The target is a TGS domain-containing protein from Anaerolineae, and the sequence used here may be just one domain of it. The binder is a nanobody, and both chains are numbered sequentially.

Target sequence: MRFLEVHLTLHGILRDYLPRPAKGKTTLTLPEGATIEDVCEQLKIKQTVSAAVGGVQVENNHVLQDGDEVQMFRMIGGG

Starting nanobody: QVQLVESGGGSVQPGGSLRLSCVVSGYTSDLFLTGWFRQVPGKGLEWVSGILTVSGRAYYADSVKGRFTISQDNAKNTVYLQMNSLKPEDTAMYYCAAVLFYYDTYKDSTYWGKGTQVTVSS

Modelled complex:
Amino acid sequence: MRFLEVHLTLHGILRDYLPRPAKGKTTLTLPEGATIEDVCEQLKIKQTVSAAVGGVQVENNHVLQDGDEVQMFRMIGGG
Amino acid sequence: QVQLVESGGGSVQPGGSLRLSCVVSGYTSDLFLTGWFRQVPGKGLEWVSGILTVSGRAYYADSVKGRFTISQDNAKNTVYLQMNSLKPEDTAMYYCAAVLFYYDTYKDSTYWGKGTQVTVSS
């Protein structure tokens, strides 16, 4: 195994963490064992997010796998 | 030009310790991730350890957990691998790898050092 690659899509106002040409999308290289929380910290996303991997909602401590399709949304009602 | 320079390799007896260093220079983007890989002649490249630059969170292959510690000094753009309780099977060429993220292109790129040899034998 090497580093992992994940495909991230940020939705709604979270798109503002990436410049406009990215259209809320980026590919990230991460170590084996990295979590949703690690992605947020690396991209400097300070607000609480709701995350899905492959369309299934996951907790922020969810461990990512190589090739994961990750979607992030702002947390409604909580912050 | 991005450059990675490893140092600290050498020969030790089983049970010994070595500290590898990797200095990353020549970049203008954010350093996302630094890690260590190793290769035994005739075998594939094996991931050893990684550290996420922002969080400082460290990750290890099962074969080295409890014996190796990765750390960073961001002021010096340097990542360390402290290797304790070394075994003959830890003998390998150790390579540093760095992942830089370029916000102007929204791409990362992985850069590799030339390696530093670690030999563990009686």

The site on the target spans strand residues Phe3 and Lys25 to Pro31, a helical stretch including Asp38 and Glu41 to Leu43, and neighbouring loops that carry Pro19, Gly33 and Ala34. All three CDRs of the binder reach it, along with framework residues Phe37 and Trp47. Every structure and every verdict on binding here comes from computation, and none is measured.

The Y59F variant's predicted affinity rises above that of the starting design. In CDR2, Tyr59 lies against target Pro31, Gly33 and Ala34 and hydrogen bonds to target Asp38. Phenylalanine gives up that bond but keeps the other contacts, while binder Ser55 gains a backbone hydrogen bond to target Gln42. The ring appears to matter more than the hydroxyl on this largely nonpolar patch. Y59F becomes the running best.

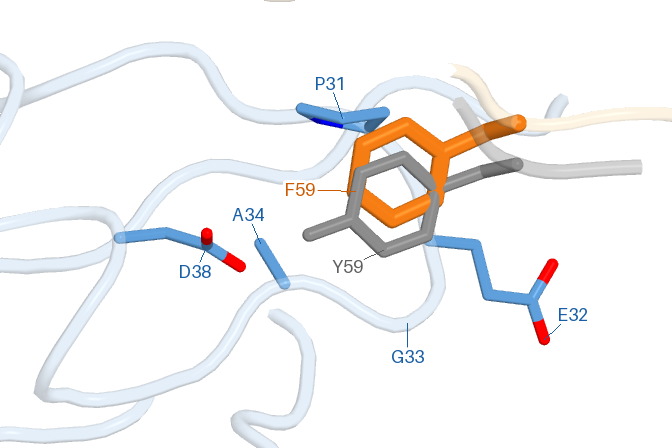
Y59F beside target Pro31, Gly33, Ala34 and Asp38, with the old side chain in gray, the new one in orange and target residues in blue. In every panel, a dashed line is a polar contact in that particular model; only those that persist from model to model count as bonds in the text.

L52V is predicted to impair binding severely. Leu52, also in CDR2, nestles among target Pro31, Asp38 and Gln42, and with valine the model cannot place the binder reliably. The shorter, beta-branched side chain may fail to fill that space. Leu52 stays.

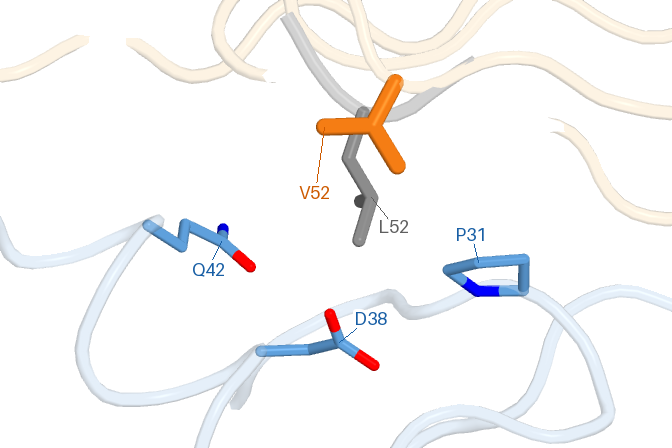
L52V with target Pro31, Asp38 and Gln42.

Introducing L33Y is expected to lower binding to the target. In CDR1, Leu33 touches target Phe3, Leu30 and Pro31, whereas tyrosine reaches only Phe3 and Pro31. A flat, rigid ring probably fits this hydrophobic cluster less closely, and the substitution is dropped.

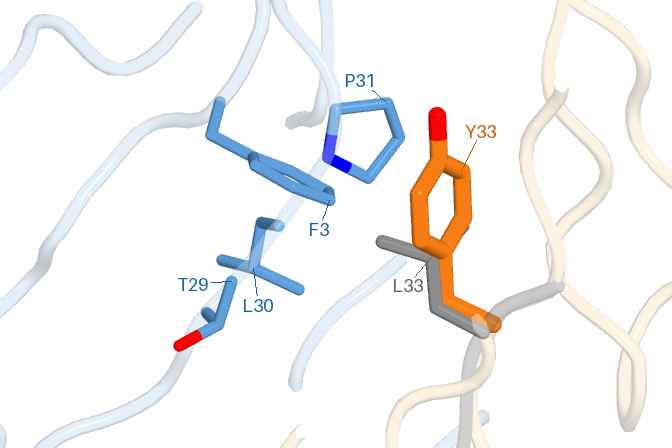
L33Y with target Phe3, Thr29, Leu30 and Pro31.

Together, V99L and Y106F in CDR3 render the binder less potent in the model. Val99 touches target Phe3 and Thr29, but leucine retains only Thr29. Phe106 keeps target Ala22, trades Pro21 for Pro19 and lacks the backbone hydrogen bond that Tyr106 makes to target Thr26. Binder Asp108 also loosens its hold on target Thr29, and binder Phe32 leaves target Leu43. Either substitution could be responsible, and neither is kept.

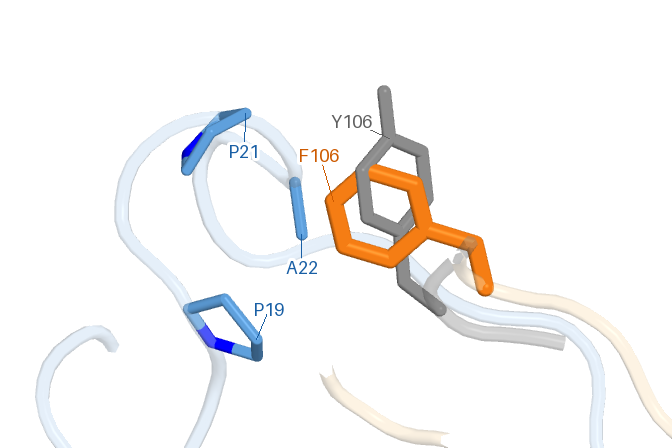
Y106F with target Pro19, Pro21 and Ala22.

It would seem that F59Y with D108P leaves predicted affinity lower. Tyr59 restores the hydrogen bond to target Asp38. In CDR3, Pro108 rests against target Thr27 and Thr29 but cannot reproduce the hydrogen bonds from Asp108 to Thr29. Tyrosine at 59 has already fared worse on its own, so the proline's share is unclear. The running best is unchanged.

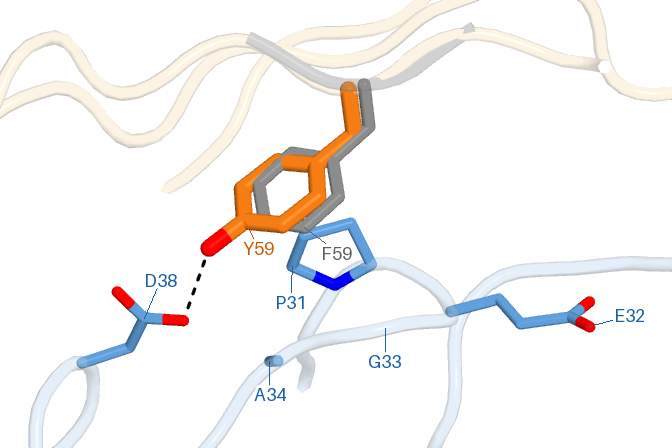
F59Y with target Pro31, Gly33, Ala34 and Asp38.

The L52R variant's computed affinity sinks far below the running best, and no dependable bound arrangement emerges. Arginine might in principle pair with target Asp38, but a long, charged side chain is probably hard to accommodate where leucine meets target Pro31 and Gln42. It is set aside.

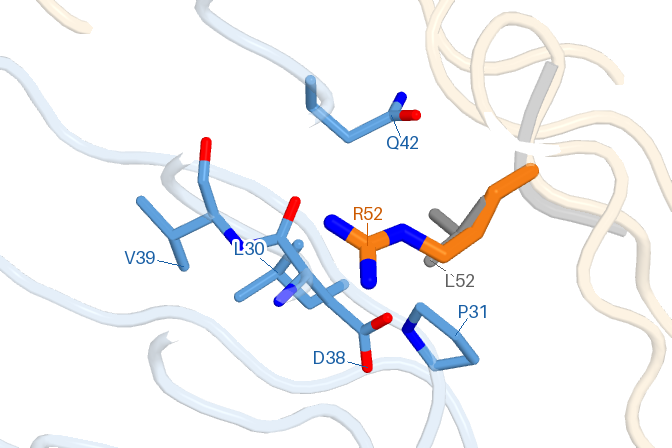
L52R, overlaid on the earlier design's pose, with target Leu30, Pro31, Asp38, Val39 and Gln42.

L52S is predicted to weaken binding sharply, again leaving the binder's position uncertain. Serine is small and polar, and would offer little of the surface that leucine presents to target Pro31, Asp38 and Gln42. Leu52 is retained.

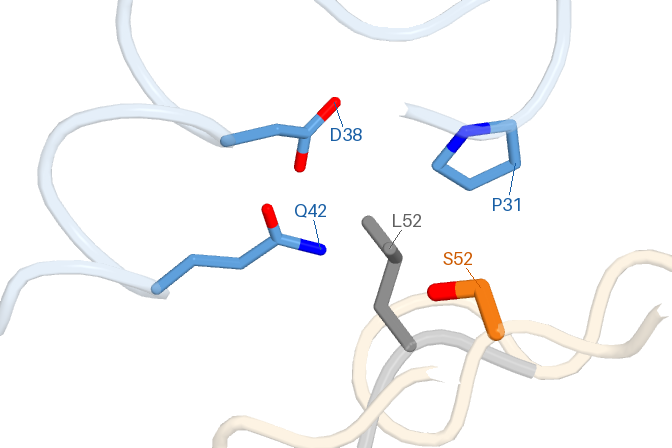
L52S with target Pro31, Asp38 and Gln42.

Introducing F59N lowers modelled binding. Asparagine abandons target Pro31, Gly33 and Ala34 for target Glu32, hydrogen bonding to its backbone. Elsewhere, binder Asp30 gains a salt bridge to target Lys44 and binder Arg57 bonds to the backbone of target Gly33. These polar additions apparently do not repay the loss of the ring, so Phe59 stays.

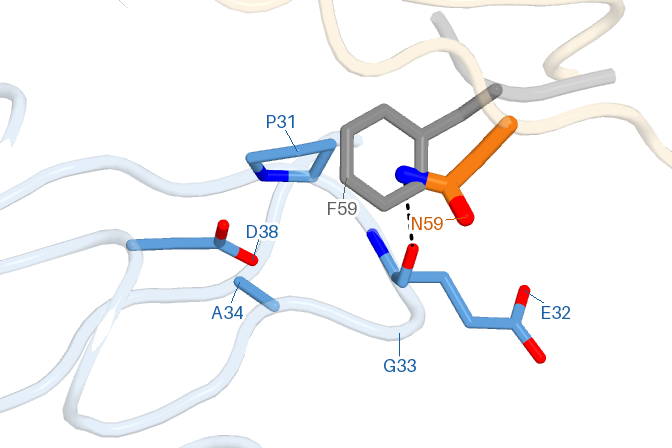
F59N with target Pro31, Glu32, Gly33, Ala34 and Asp38.

L52F renders the binder less potent by prediction. Phenylalanine keeps leucine's partners and adds target Leu30 and Ala34, yet binder Ser55 loses its backbone hydrogen bond to target Gln42, and binder Phe32 shifts from target Leu43 to Leu30. A large hydrophobe thus does less harm than valine, serine or arginine, but its bulk may disturb the neighbours. It is not carried forward.

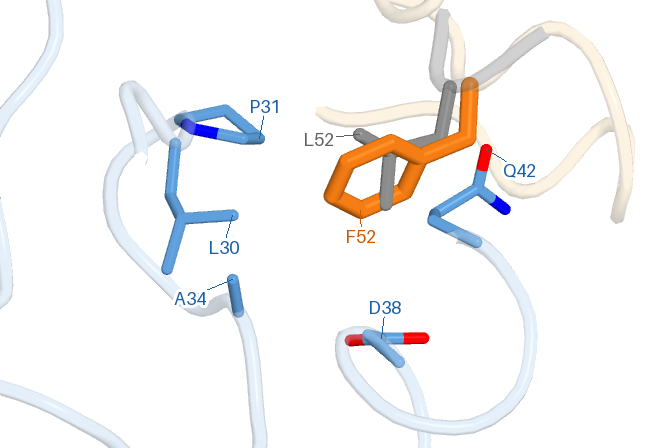
L52F with target Leu30, Pro31, Ala34, Asp38 and Gln42.

It would seem that L33M with V54D leaves computed affinity much lower. Met33 keeps leucine's contacts and adds target Thr29. In CDR2, Asp54 forms a salt bridge with target Lys44 but loses the backbone hydrogen bond from Val54 to target Gln42. That loss, or the cost of stripping water from a new charge, could explain the drop, although methionine cannot be cleared. Both are discarded.

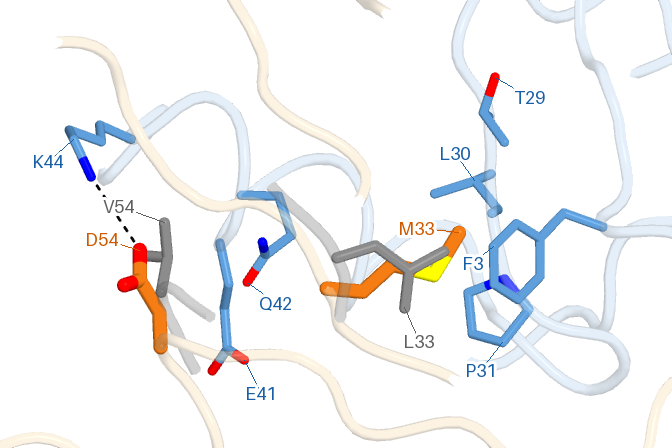
L33M and V54D with target Phe3, Thr29, Leu30, Pro31, Gln42 and Lys44.

The L33A variant's predicted affinity falls below the running best. Alanine still touches target Pro31 but no longer reaches Phe3 or Leu30. With both a smaller and a larger residue doing worse, the position seems to need leucine's size and shape, and Leu33 remains.

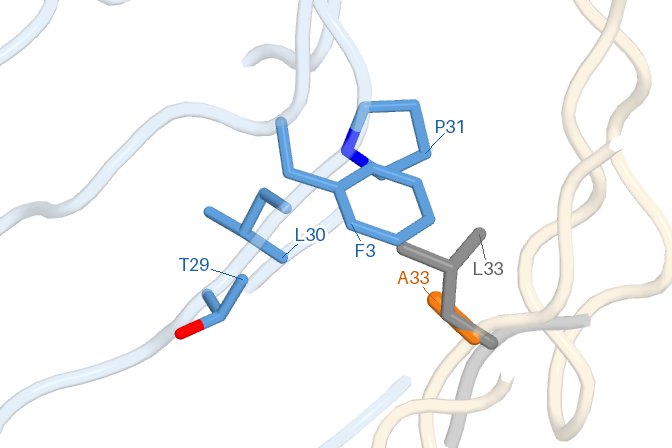
L33A with target Phe3, Thr29, Leu30 and Pro31.

F101Y is expected to improve binding. In CDR3, Phe101 lies against target Thr26 and Leu28. Tyrosine preserves the Leu28 contact and hydrogen bonds to Thr26, which plausibly suits a spot where a polar residue adjoins a hydrophobic one. F101Y joins Y59F in the running best.

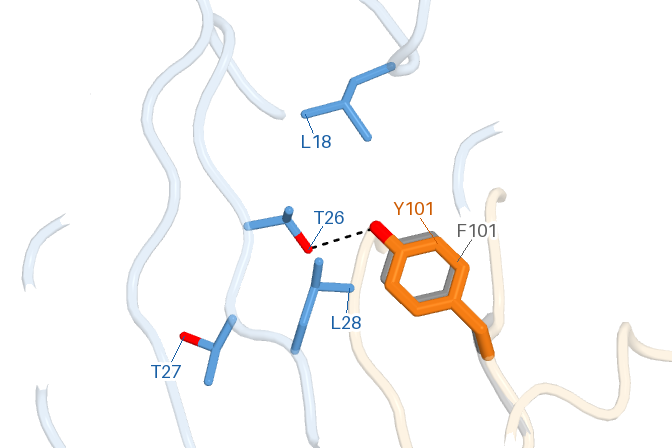
F101Y with target Leu18, Thr26, Thr27 and Leu28.

Introducing Y106A raises predicted binding to the target. Alanine gives up the tyrosine's contacts with target Pro21 and Ala22, touches target Pro19 instead and keeps the backbone hydrogen bond to target Thr26. Binder Tyr101 now also reaches target Leu43, so removing bulk may let CDR3 settle more closely. Y106A is carried forward.

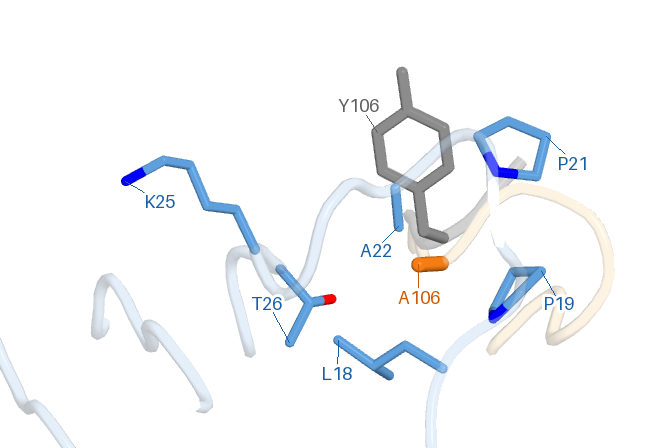
Y106A with target Pro19, Pro21, Ala22 and Thr26.

A106M renders the modelled binder less potent. Methionine keeps the backbone bond to target Thr26 but moves from target Pro19 back to Pro21 and Ala22, and binder Tyr101 loses target Leu43. This reverses the preceding shift and supports the idea that a small residue here helps Tyr101 seat itself. Ala106 stays.

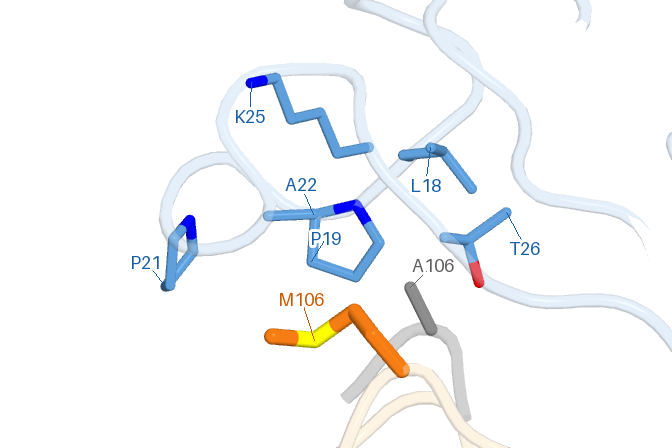
A106M with target Pro19, Pro21, Ala22 and Thr26.

It would seem that D104N with D108S leaves predicted affinity higher. Position 104 of CDR3 only grazes target Pro19, before and after. Ser108 forfeits the aspartate's hydrogen bonds to target Thr29 and makes just glancing contact with Thr27 and Thr29. Meanwhile binder Trp47 gains contact with target Glu32, and binder Tyr101 leans against target Thr26. The substituted residues' own contacts do not explain the gain, though shedding negative charge may help near a site with several acidic residues. Both enter the running best, with the credit undivided.

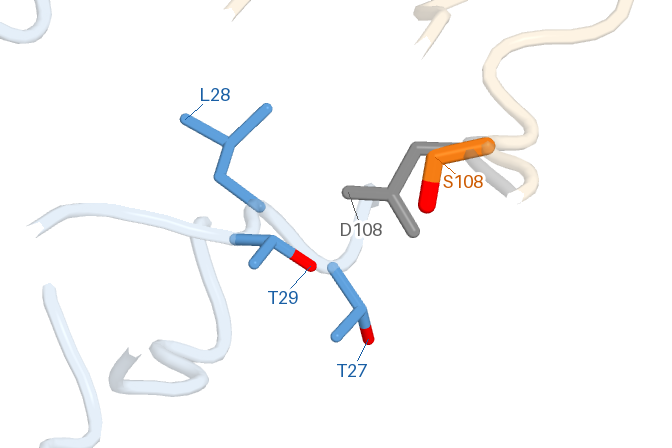
D108S with target Thr27, Leu28 and Thr29.

On this updated background, the L33Y variant's computed affinity sinks far below the running best. Leu33 now contacts target Phe3, Thr29, Leu30 and Pro31, and tyrosine keeps only Phe3 and Pro31. Binder Trp47 also parts from target Phe3 and Glu32, and binder Tyr101 no longer leans on target Thr26, suggesting that the misfit spreads across the interface. Leucine is kept.

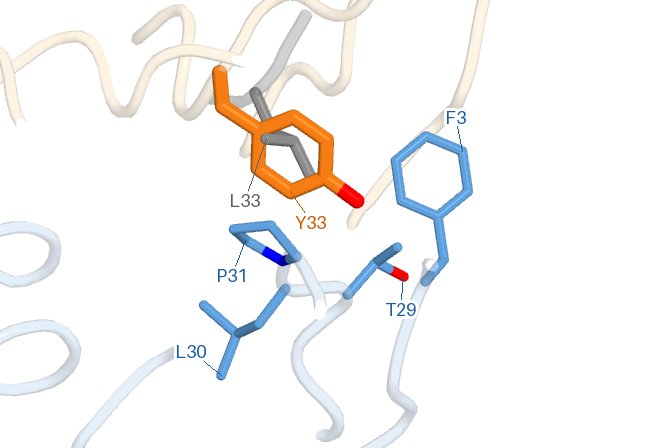
L33Y with target Phe3, Thr29, Leu30 and Pro31.

F59I with Y101K is predicted to impair binding greatly. Ile59 holds target Pro31 but loses Gly33 and Ala34. Lys101 merely brushes target Thr26 and Leu28, without the tyrosine's hydrogen bond or its contact with target Leu43, and binder Ala106 loses target Pro19. Both substitutions remove a well-seated ring, so the damage cannot be assigned to either alone, and neither is adopted.

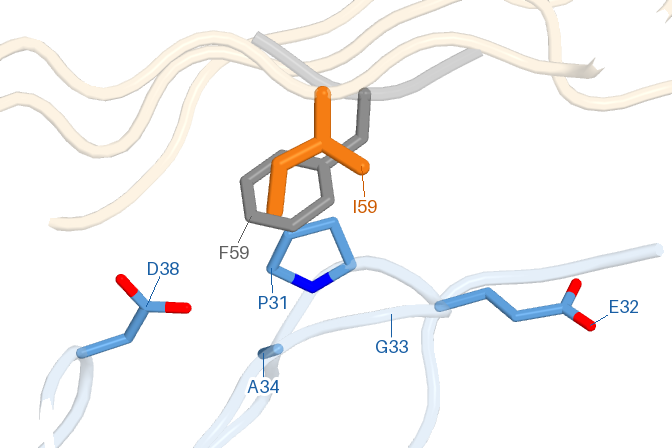
F59I with target Pro31, Gly33 and Ala34.

The best design overall carries Y59F, F101Y, D104N, Y106A and D108S. Its predicted binding is far better than that of the starting nanobody, and its interface is modelled with confidence.

Final sequence: QVQLVESGGGSVQPGGSLRLSCVVSGYTSDLFLTGWFRQVPGKGLEWVSGILTVSGRAFYADSVKGRFTISQDNAKNTVYLQMNSLKPEDTAMYYCAAVLYYYNTAKSSTYWGKGTQVTVSS

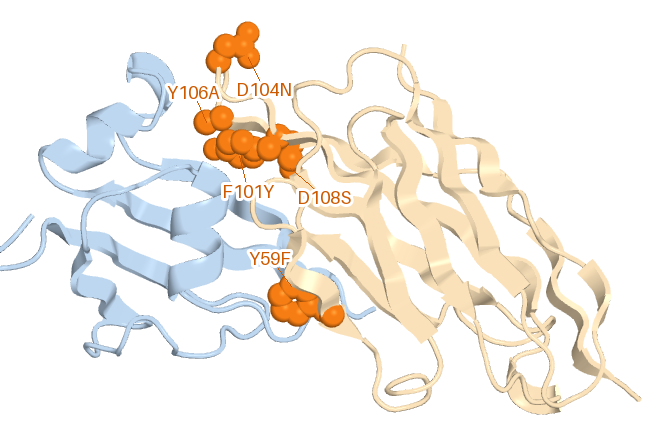
The whole final complex, with the target in pale blue, the binder in pale orange and side chains that differ from the start as orange spheres.

Against this target, the predictions favor closely fitted hydrophobic side chains around its Pro31. Binder Leu33 fills the space by target Phe3, Thr29 and Leu30, binder Leu52 sits by target Asp38 and Gln42, and binder Phe59 covers target Gly33 and Ala34. Binder Phe37, Trp47 and Val99 also surround target Phe3. Along the helix, the best design has backbone hydrogen bonds between target Gln42 and binder Phe32, Val54 and Ser55, plus a salt bridge from binder Arg57 to target Asp38, though these are not tested individually. In CDR3, the predictions favor tyrosine at 101, bonding to target Thr26 while touching Leu28 and Leu43, and a small residue at 106 that retains the backbone bond to Thr26. Neutral Asn104 and Ser108 are favored as a pair.

The predictions argue against any tested replacement of binder Leu52, especially a shorter or charged one, and against tyrosine or alanine at 33, polar groups at 59 and bulk at 106. Extra contacts or a new salt bridge do not guarantee a better modelled interface, particularly when existing hydrophobic contacts or backbone hydrogen bonds are given up in exchange.